Researcher: The target is a rhodanese-related sulfurtransferase from Gammaproteobacteria: MALTFKQLVDDALTAHIEEIFPWDVEEFRAKNPDTLMLDIREDDEFDGCYIENSLHVPRGILEQACDWDYAETEPDLVKARKKPIIVVCRSGNRSILAALTMTLMGYENVVSLKTGIKGWNDADLPLINKANDVVDPDWVDEFVNPPIRKDQLAVNNAD

The starting minibinder is: SRMTDEEIIEELLRQIAELKEEFLKAYNESTDPKKRKRLTIEFDDKVRKLVLVAKKKIEENHQ

Predicted complex (target, then binder):
């Protein structure tokens, strides 16, 4: 039976993939200073705003980035199997599935950022750009909430 | 070996009651509206996850 995206995420949660809320991250990082913030969004998403000191590895190359012997290999990520890792995406769903994959690949302390960049911004936590400026929260809110076209809605495609 | 549907529901209700007690204690000790909002969100999330697990166990009893 084919699963929906929501069903895949729900199944991963019942398989004990853990989440962390944005407001708990700073205390967690203070207690675990080797924590890796792993942002798996696409290049244009990351370039607009991100959490300070994030490693950027787009989801599409994540598995290769996690292993030796690929052009995409990220040595600091390959070596981080025992480190605490917080996986970040836009809204916290893609990161759940990425955390499941990384757990299967031997990562021991992987959690997903619940609500993602969207929730981070909603919690009044700072995001920066590549110029190292704190990005305006109102700009971020529009940036991470792209409009849905009418032809993308199930209600407009049902008989 | 498996819990019956009734035992699953009874355990779920016990777990929710325990979470609610912890939530109310923390909520009533705080005067900060921002902290109260965060505690409420955290409580709702924990309850949702317990319900997901219980629902899966009940589905397994019938599959």
């Amino acid at each position: 039976m084919a699963l929906t995206f929501k069903q895949l995420v729900d199944d991963a949660l019942t398989a004990h993939i853990e989440e962390i809320f944005p407001w708990d991250v700073e205390e967690f990082r203070a207690k675990n200073p080797d924590t890796l913030m792993l942002d798996i969004r696409e290049d244009d998403e990351f370039d607009g705003c991100y959490i300070e000191n994030s490693l950027h590895v787009p989801r599409g190359i994540l598995e290769q980035a996690c292993d030796w012997d690929y052009a995409e290999t990220e040595p600091d990520l390959v070596k981080a199997r025992k480190k605490p890792i917080i996986v970040v995406c836009r809204s916290g769903n893609r990161s759940i599935l990425a955390a499941l994959t990384m757990t299967l690949m031997g990562y021991e302390n992987v959690v997903s950022l619940k609500t993602g960049i969207k929730g981070w911004n909603d919690a009044d936590l700072p995001l920066i750009n590549k110029a190292n400026d704190v990005v305006d929260p109102d700009w971020v809110d529009e940036f991470v909430n792209p409009p849905i076209r009418k032809d993308q809605l199930a209600v407009n495609n049902a008989d | 070996s498996r819990m019956t549907d009734e035992e699953i529901i009874e355990e779920l209700l016990r777990q929710i009651a325990e979470l609610k007690e912890e939530f109310l204690k923390a909520y009533n000790e705080s005067t900060d509206p921002k902290k109260r909002k965060r505690l409420t969100i955290e409580f709702d999330d924990k309850v949702r996850k317990l319900v997901l697990v219980a629902k899966k166990k009940i589905e397994e009893n019938h599959q």

All structures and outcomes here are computed, and no experiment confirms them.

The first step is Glu42Phe/Arg48Met/Lys56Tyr, on the binder's second helix. Glu42 packs against target Phe21 and Trp23, hydrogen-bonding to the latter, Arg48 pairs with target Asp10, and Lys56 grazes target Thr14. Would this variant bind less well?

Modeller: Yes, it is predicted to bind much less well, so the starting design remains the parent sequence. No reliable pose emerges. Losing polar partners at both ends of the interface may be responsible.

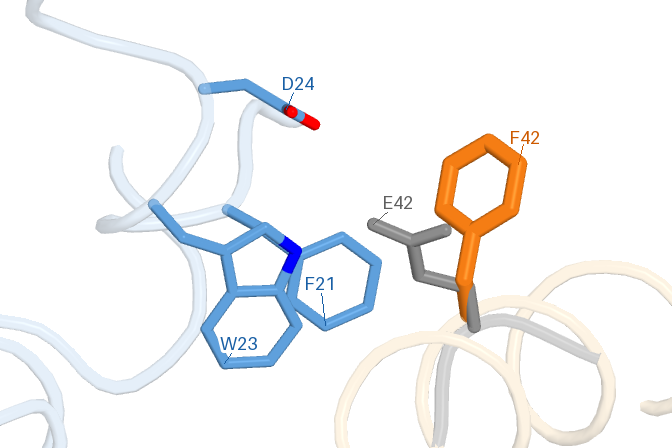
Glu42Phe overlaid on the parent pose near target Phe21, Trp23 and Asp24, with the old side chain gray, the new orange and target residues blue. The close-ups each come from a single predicted structure, whose polar contacts are dashed; the text counts only contacts that most of the models share.

Researcher: Phe23, on the first helix, has no steady target contact, and Val53, on the second, brushes target Thr14. Will Phe23Tyr/Val53Phe let the binder engage more strongly?

Modeller: Yes, much more strongly in the prediction, and this becomes the parent sequence. Phe53 rests against target Thr14 and His16, and binder Leu52 gains target Leu13 and Thr14. Tyr23 stays uninvolved. The ring probably covers surface valine cannot reach, though neither substitution is tested alone.

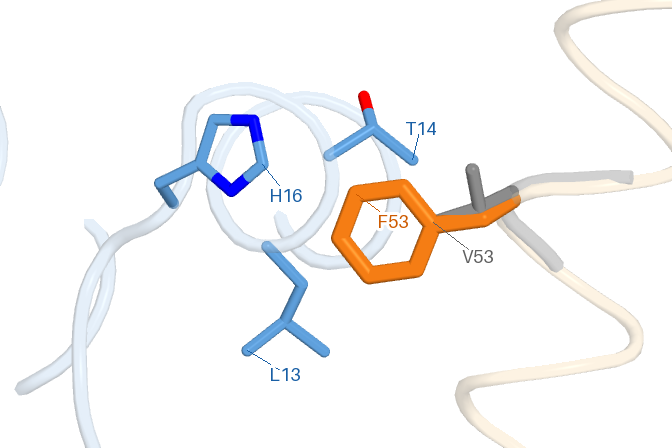
Val53Phe beside target Leu13, Thr14 and His16.

Researcher: Ser1 makes no lasting contact, while Lys49 forms a salt bridge with target Glu19. How does Ser1Asn/Lys49Phe affect recognition?

Modeller: Predicted recognition suffers badly, so both are dropped. Phe49 meets target Leu13 and binder Asp45 packs against target Lys114, but the bridges to target Glu19 and Asp10 disappear. The added packing apparently cannot replace those charge pairs.

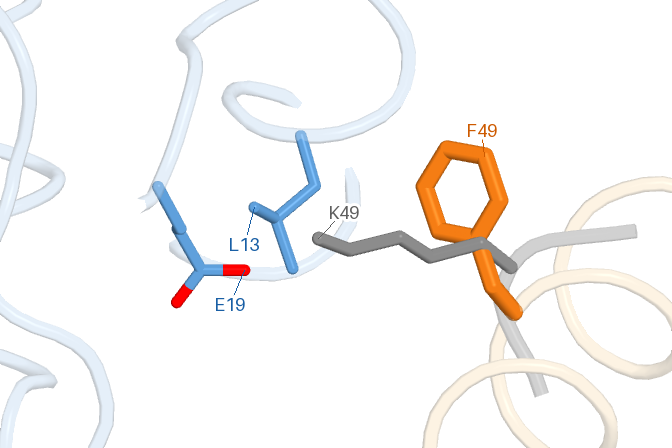
Lys49Phe with target Leu13 and Glu19.

Researcher: Ile41 lies against target Phe21 and Trp23, and Arg48 bridges to target Asp10 near the like-charged Lys6. Predict the outcome of Ile41Asp/Arg48Tyr on complex formation.

Modeller: It is predicted to be strongly disfavoured, and the parent sequence stays. The binder finds no convincing placement. Pressing a carboxylate against aromatic rings could be costly, though this step cannot separate the substitutions.

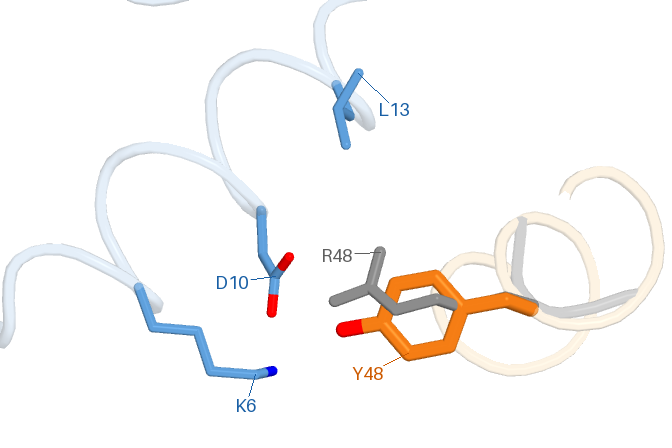
Arg48Tyr overlaid on the parent pose near target Lys6, Asp10 and Leu13.

Researcher: Asp45 touches target Phe21 and pairs with Lys114, despite the target's acidic Glu19 nearby. Phe53 covers target Thr14 and His16. Would Asp45Tyr/Phe53Gln bind less well than the parent sequence?

Modeller: Yes, far less well by prediction, so it is discarded. Tyr45 packs against target Phe21 and Lys114 without a salt bridge, and Gln53 only skims Thr14. Binder Arg38 gains a hydrogen bond to the target's Ala123 backbone, but Lys49 loses target Glu19 and Leu52 loses target Thr14. Weaker pairing and packing probably both contribute.

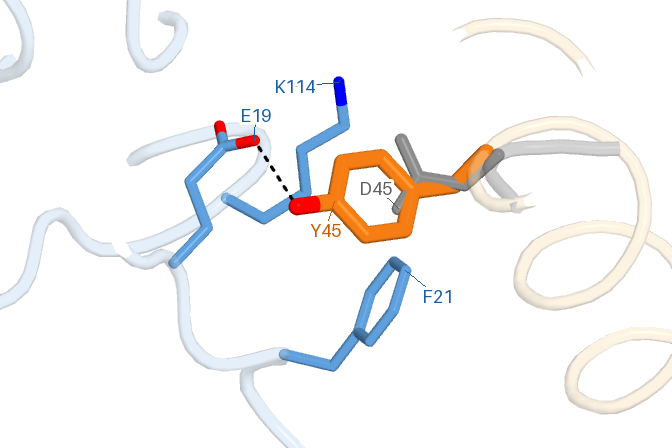
Asp45Tyr among target Glu19, Phe21 and Lys114.

Researcher: Leu52 sits against target Asp10, Leu13 and Thr14, next to binder Phe53 on target Thr14 and His16. Will Leu52Ile/Phe53Thr strengthen engagement?

Modeller: No, predicted engagement is weaker, and neither is kept. Ile52 retains only target Asp10, and Thr53 hardly reaches Thr14. These side chains branch near the backbone and seem to lack the necessary reach.

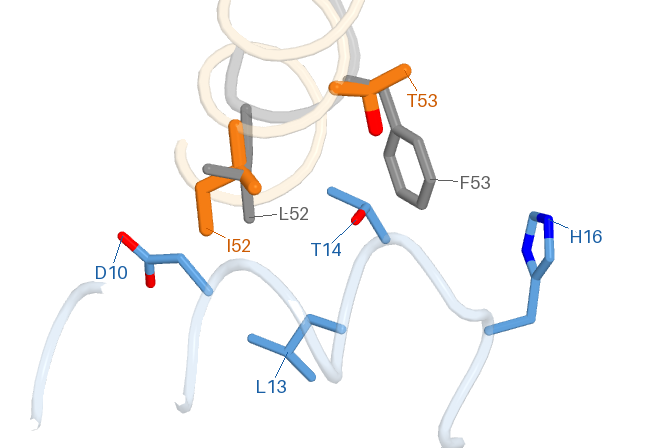
Leu52Ile/Phe53Thr facing target Asp10, Leu13, Thr14 and His16.

Researcher: Lys34 pairs with target Asp124, Arg48 pairs with target Asp10, and Leu52 lies on the target's Asp10 to Thr14 stretch. What does Lys34Glu/Arg48Met/Leu52Ala do to recognition?

Modeller: Modelled recognition falls sharply, and the parent sequence stands. There is no dependable pose, but an acid facing target Asp124, a lost charge pair and reduced packing are all plausible causes.

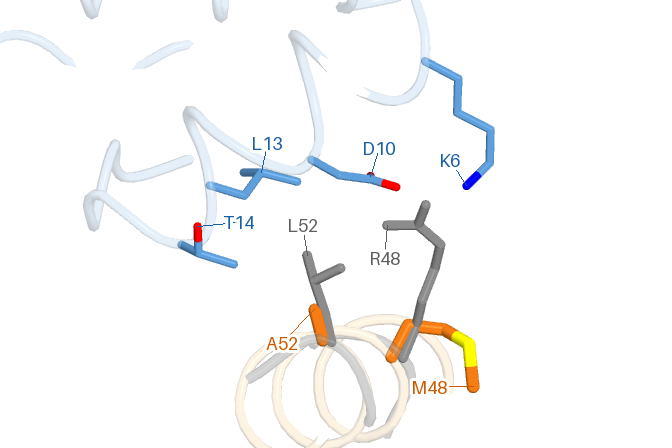
Arg48Met/Leu52Ala overlaid on the parent pose near target Lys6, Asp10, Leu13 and Thr14.

Researcher: Lys49 bridges to target Glu19, and Lys56 now leans on target Thr14. Predict how Lys49His/Lys56Gln affects complex formation.

Modeller: It is predicted to be heavily disfavoured, so neither carries forward. The pose is uncertain. Histidine, shorter and mostly neutral, probably pairs poorly with target Glu19, and Gln56 may add to the loss.

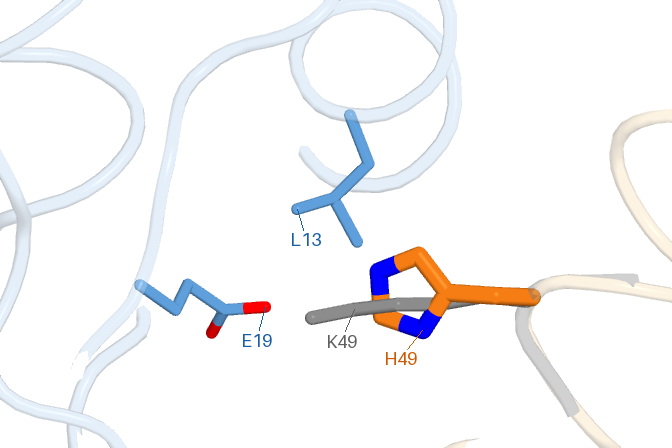
Lys49His near target Leu13 and Glu19.

Researcher: Arg38 and Glu42 both contact target Trp23, with Glu42 also on Phe21 and near the acidic Asp24. Asp45 pairs with target Lys114. Would Arg38Phe/Glu42Ala/Asp45Asn bind less well?

Modeller: Yes, predicted binding is much poorer, with no trustworthy pose, and the variant is set aside. Any relief from acid-acid repulsion seems outweighed by giving up the hydrogen bond to target Trp23 and the bridge to Lys114.

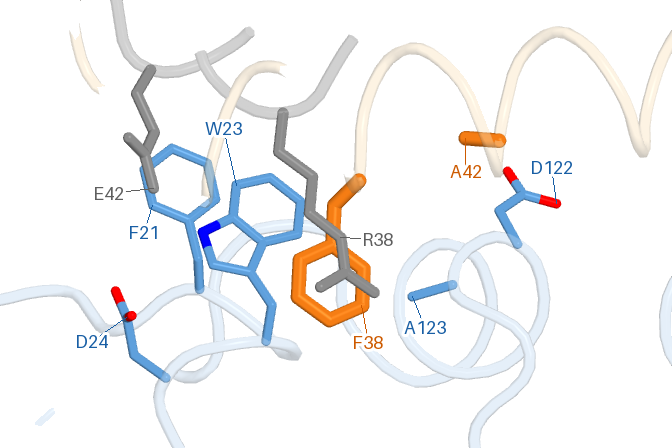
Arg38Phe/Glu42Ala near target Phe21, Trp23, Asp24, Asp122 and Ala123.

Researcher: Glu11 and Leu19, on the binder's first helix, have no steady target contacts. Will Glu11Asp/Leu19Ala make engagement stronger?

Modeller: Yes, it is predicted to be stronger, giving a new parent sequence. Neither new residue engages the target, although binder Arg38 gains a hydrogen bond to the target's Ala123 backbone. The effect may be indirect, as the contacts don't really explain it.

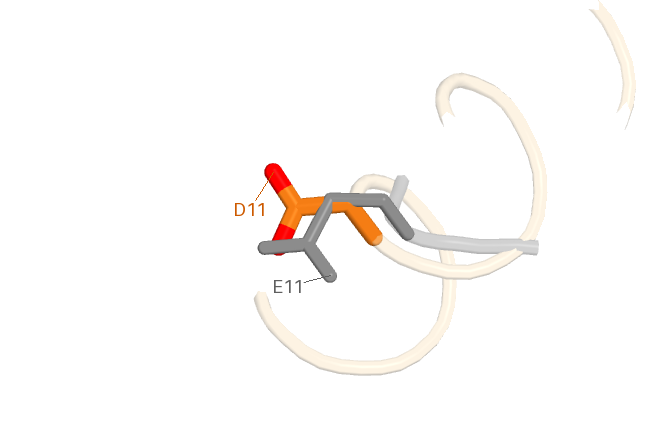
Glu11Asp, with no target residue close enough to draw.

Researcher: Ile41 now rests on target Trp23, and Leu52 on target Asp10, Leu13 and Thr14. Help me understand how Ile41Val/Leu52Asn affects recognition.

Modeller: Recognition is expected to suffer greatly, so both are rejected. No pose is well defined. Valine is shorter and asparagine polar, so hydrophobic contact may weaken at both sites.

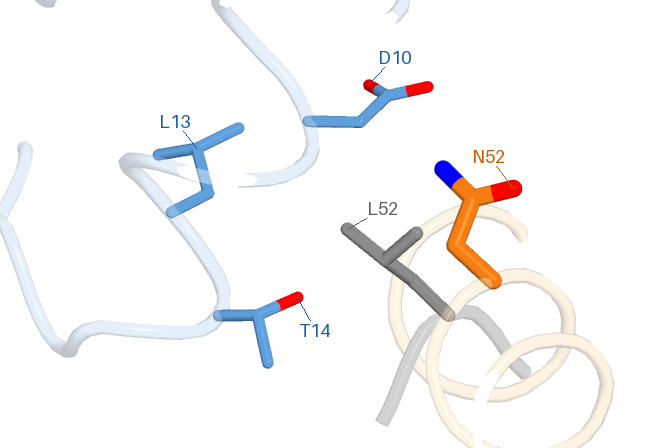
Leu52Asn beside target Asp10, Leu13 and Thr14.

Researcher: With Ile41 on target Trp23 and Lys49 paired with target Glu19, what do you predict for complex formation with Ile41Gln/Lys49Glu?

Modeller: It is strongly disfavoured in the prediction, and the parent sequence is unchanged. The placement is unreliable, but Glu49 would presumably repel target Glu19, while Gln41 offers the indole ring a polar neighbour.

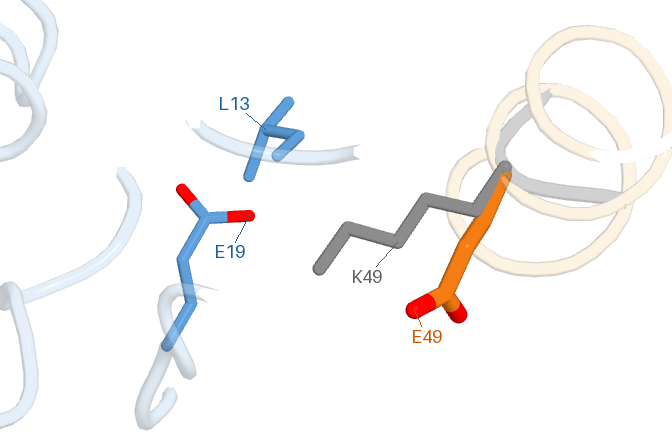
Lys49Glu overlaid on the parent pose near target Leu13 and Glu19.

Researcher: Would Ile41Val/Leu52His, again changing the residues on target Trp23 and around target Leu13, bind less well?

Modeller: Yes, much less well as modelled, with no credible pose, so it is dropped. Histidine may fit leucine's site poorly, but Ile41Val is shared with the Asn52 variant and could explain both losses.

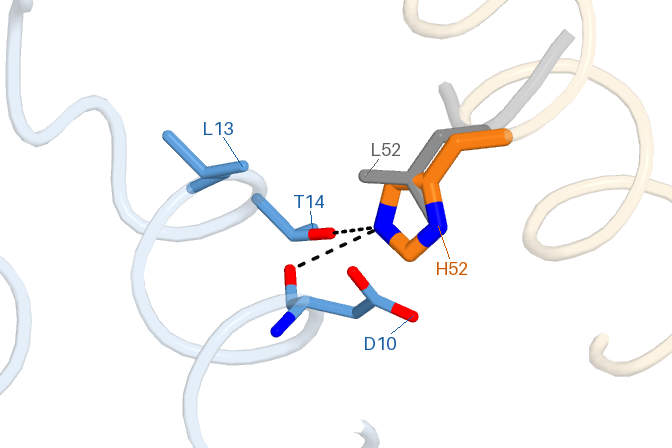
Leu52His beside target Asp10, Leu13 and Thr14.

Researcher: Lys34 packs and pairs with target Asp124, while Arg38 contacts target Trp23 and the Ala123 backbone. Will Lys34Thr/Arg38Phe engage more strongly?

Modeller: No, predicted engagement is far weaker, and neither is retained. The pose is unresolved. Threonine cannot form the salt bridge, nor phenylalanine the hydrogen bond, which probably loosens this end of the helix.

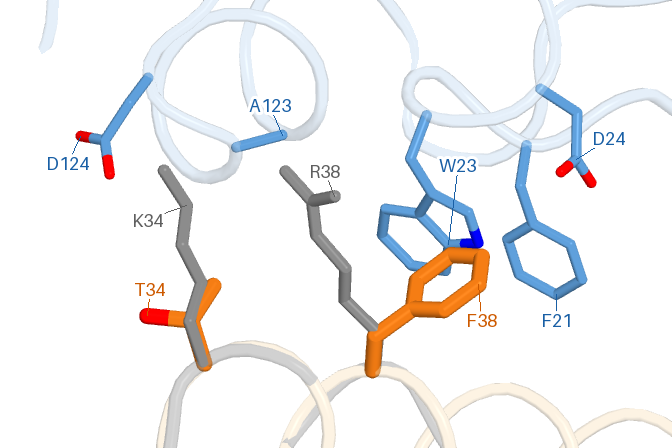
Lys34Thr/Arg38Phe overlaid on the parent pose near target Phe21, Trp23, Asp24, Ala123 and Asp124.

Researcher: Phe53 touches target Thr14 and His16, and Lys56 also touches Thr14. What is the effect of Phe53Ile/Lys56Ala on recognition?

Modeller: Predicted recognition suffers, so the parent sequence stays. Ile53 holds no steady contact, and Ala56 scarcely meets target Thr14. This suggests that reach matters here as well as hydrophobicity.

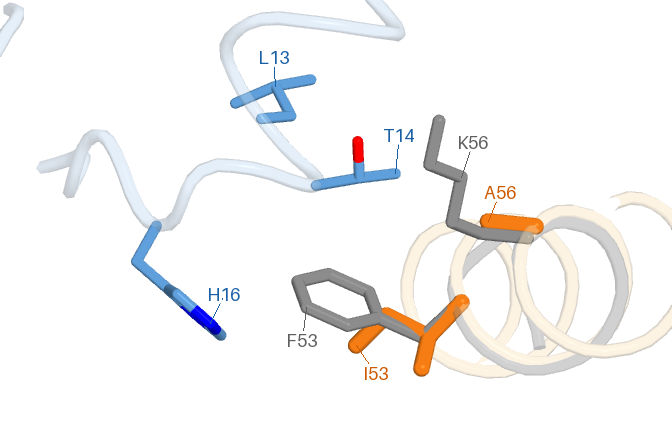
Phe53Ile/Lys56Ala facing target Leu13, Thr14 and His16.

Researcher: Thr31, in a loop, and Lys57, on the second helix, make no steady target contacts, and by now neither does Arg48. Predict the outcome of Thr31Asp/Arg48Tyr/Lys57Ala on complex formation.

Modeller: It is predicted to be favoured, and this becomes the parent sequence. Tyr48 hydrogen-bonds to target Lys6 and Asp10 and packs against Asp10, while binder Lys56 gains a hydrogen bond to the target's Thr14 backbone. Asp31 and Ala57 remain uninvolved. A neutral hydroxyl plausibly suits both charges, though Tyr48 is not tested alone. Its earlier setback may therefore reflect Ile41Asp or the different parent sequence.

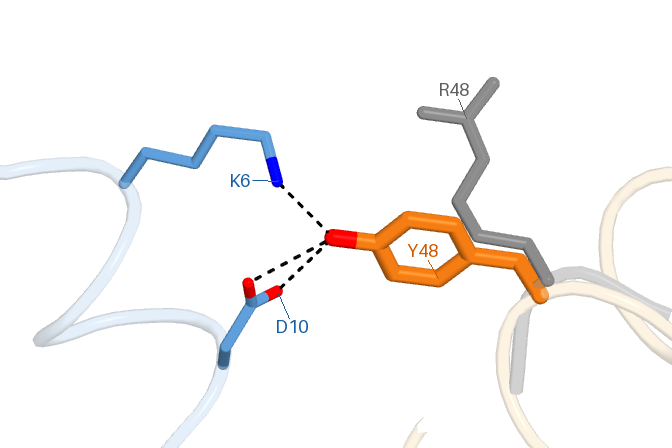
Arg48Tyr with target Lys6 and Asp10.

Researcher: Which design is best overall, and what does this target want?

Modeller: The best is that last variant, predicted to bind far better than the start, with a confidently modelled interface: SRMTDEEIIEDLLRQIAEAKEEYLKAYNESDDPKKRKRLTIEFDDKVYKLVLFAKKAIEENHQ

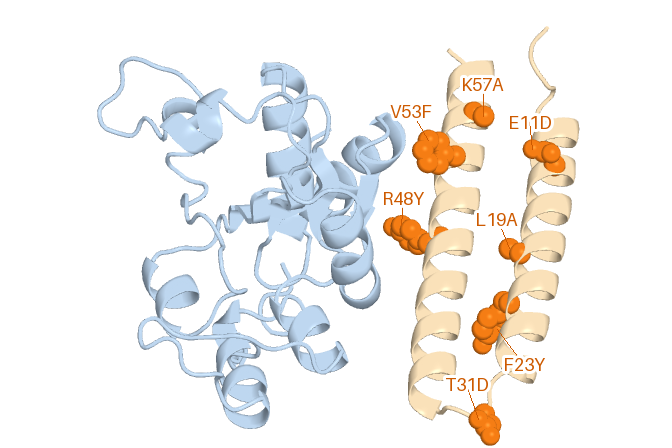
The final complex, with the target pale blue, the binder pale orange and side chains differing from the start as orange spheres.

The predictions favour an interface carried by the binder's second helix, though grouped substitutions leave individual contributions uncertain. At one end, Lys34 supplies a positive charge for target Asp124, and Arg38 reaches target Trp23 and the Ala123 backbone. Hydrophobic Ile41 and hydrogen-bonding Glu42 cover target Phe21 and Trp23. In the middle, acidic Asp45 and basic Lys49 complement target Lys114 and Glu19. Further along, Tyr48 offers a hydroxyl to target Lys6 and Asp10, while Leu52, aromatic Phe53 and long Lys56 pack around target Thr14.

They argue against removing or reversing the binder's paired charges at 34, 45 and 49, replacing Arg38 or Glu42 with nonpolar residues, putting smaller or polar side chains at 41 and 52, and giving up the ring at 53.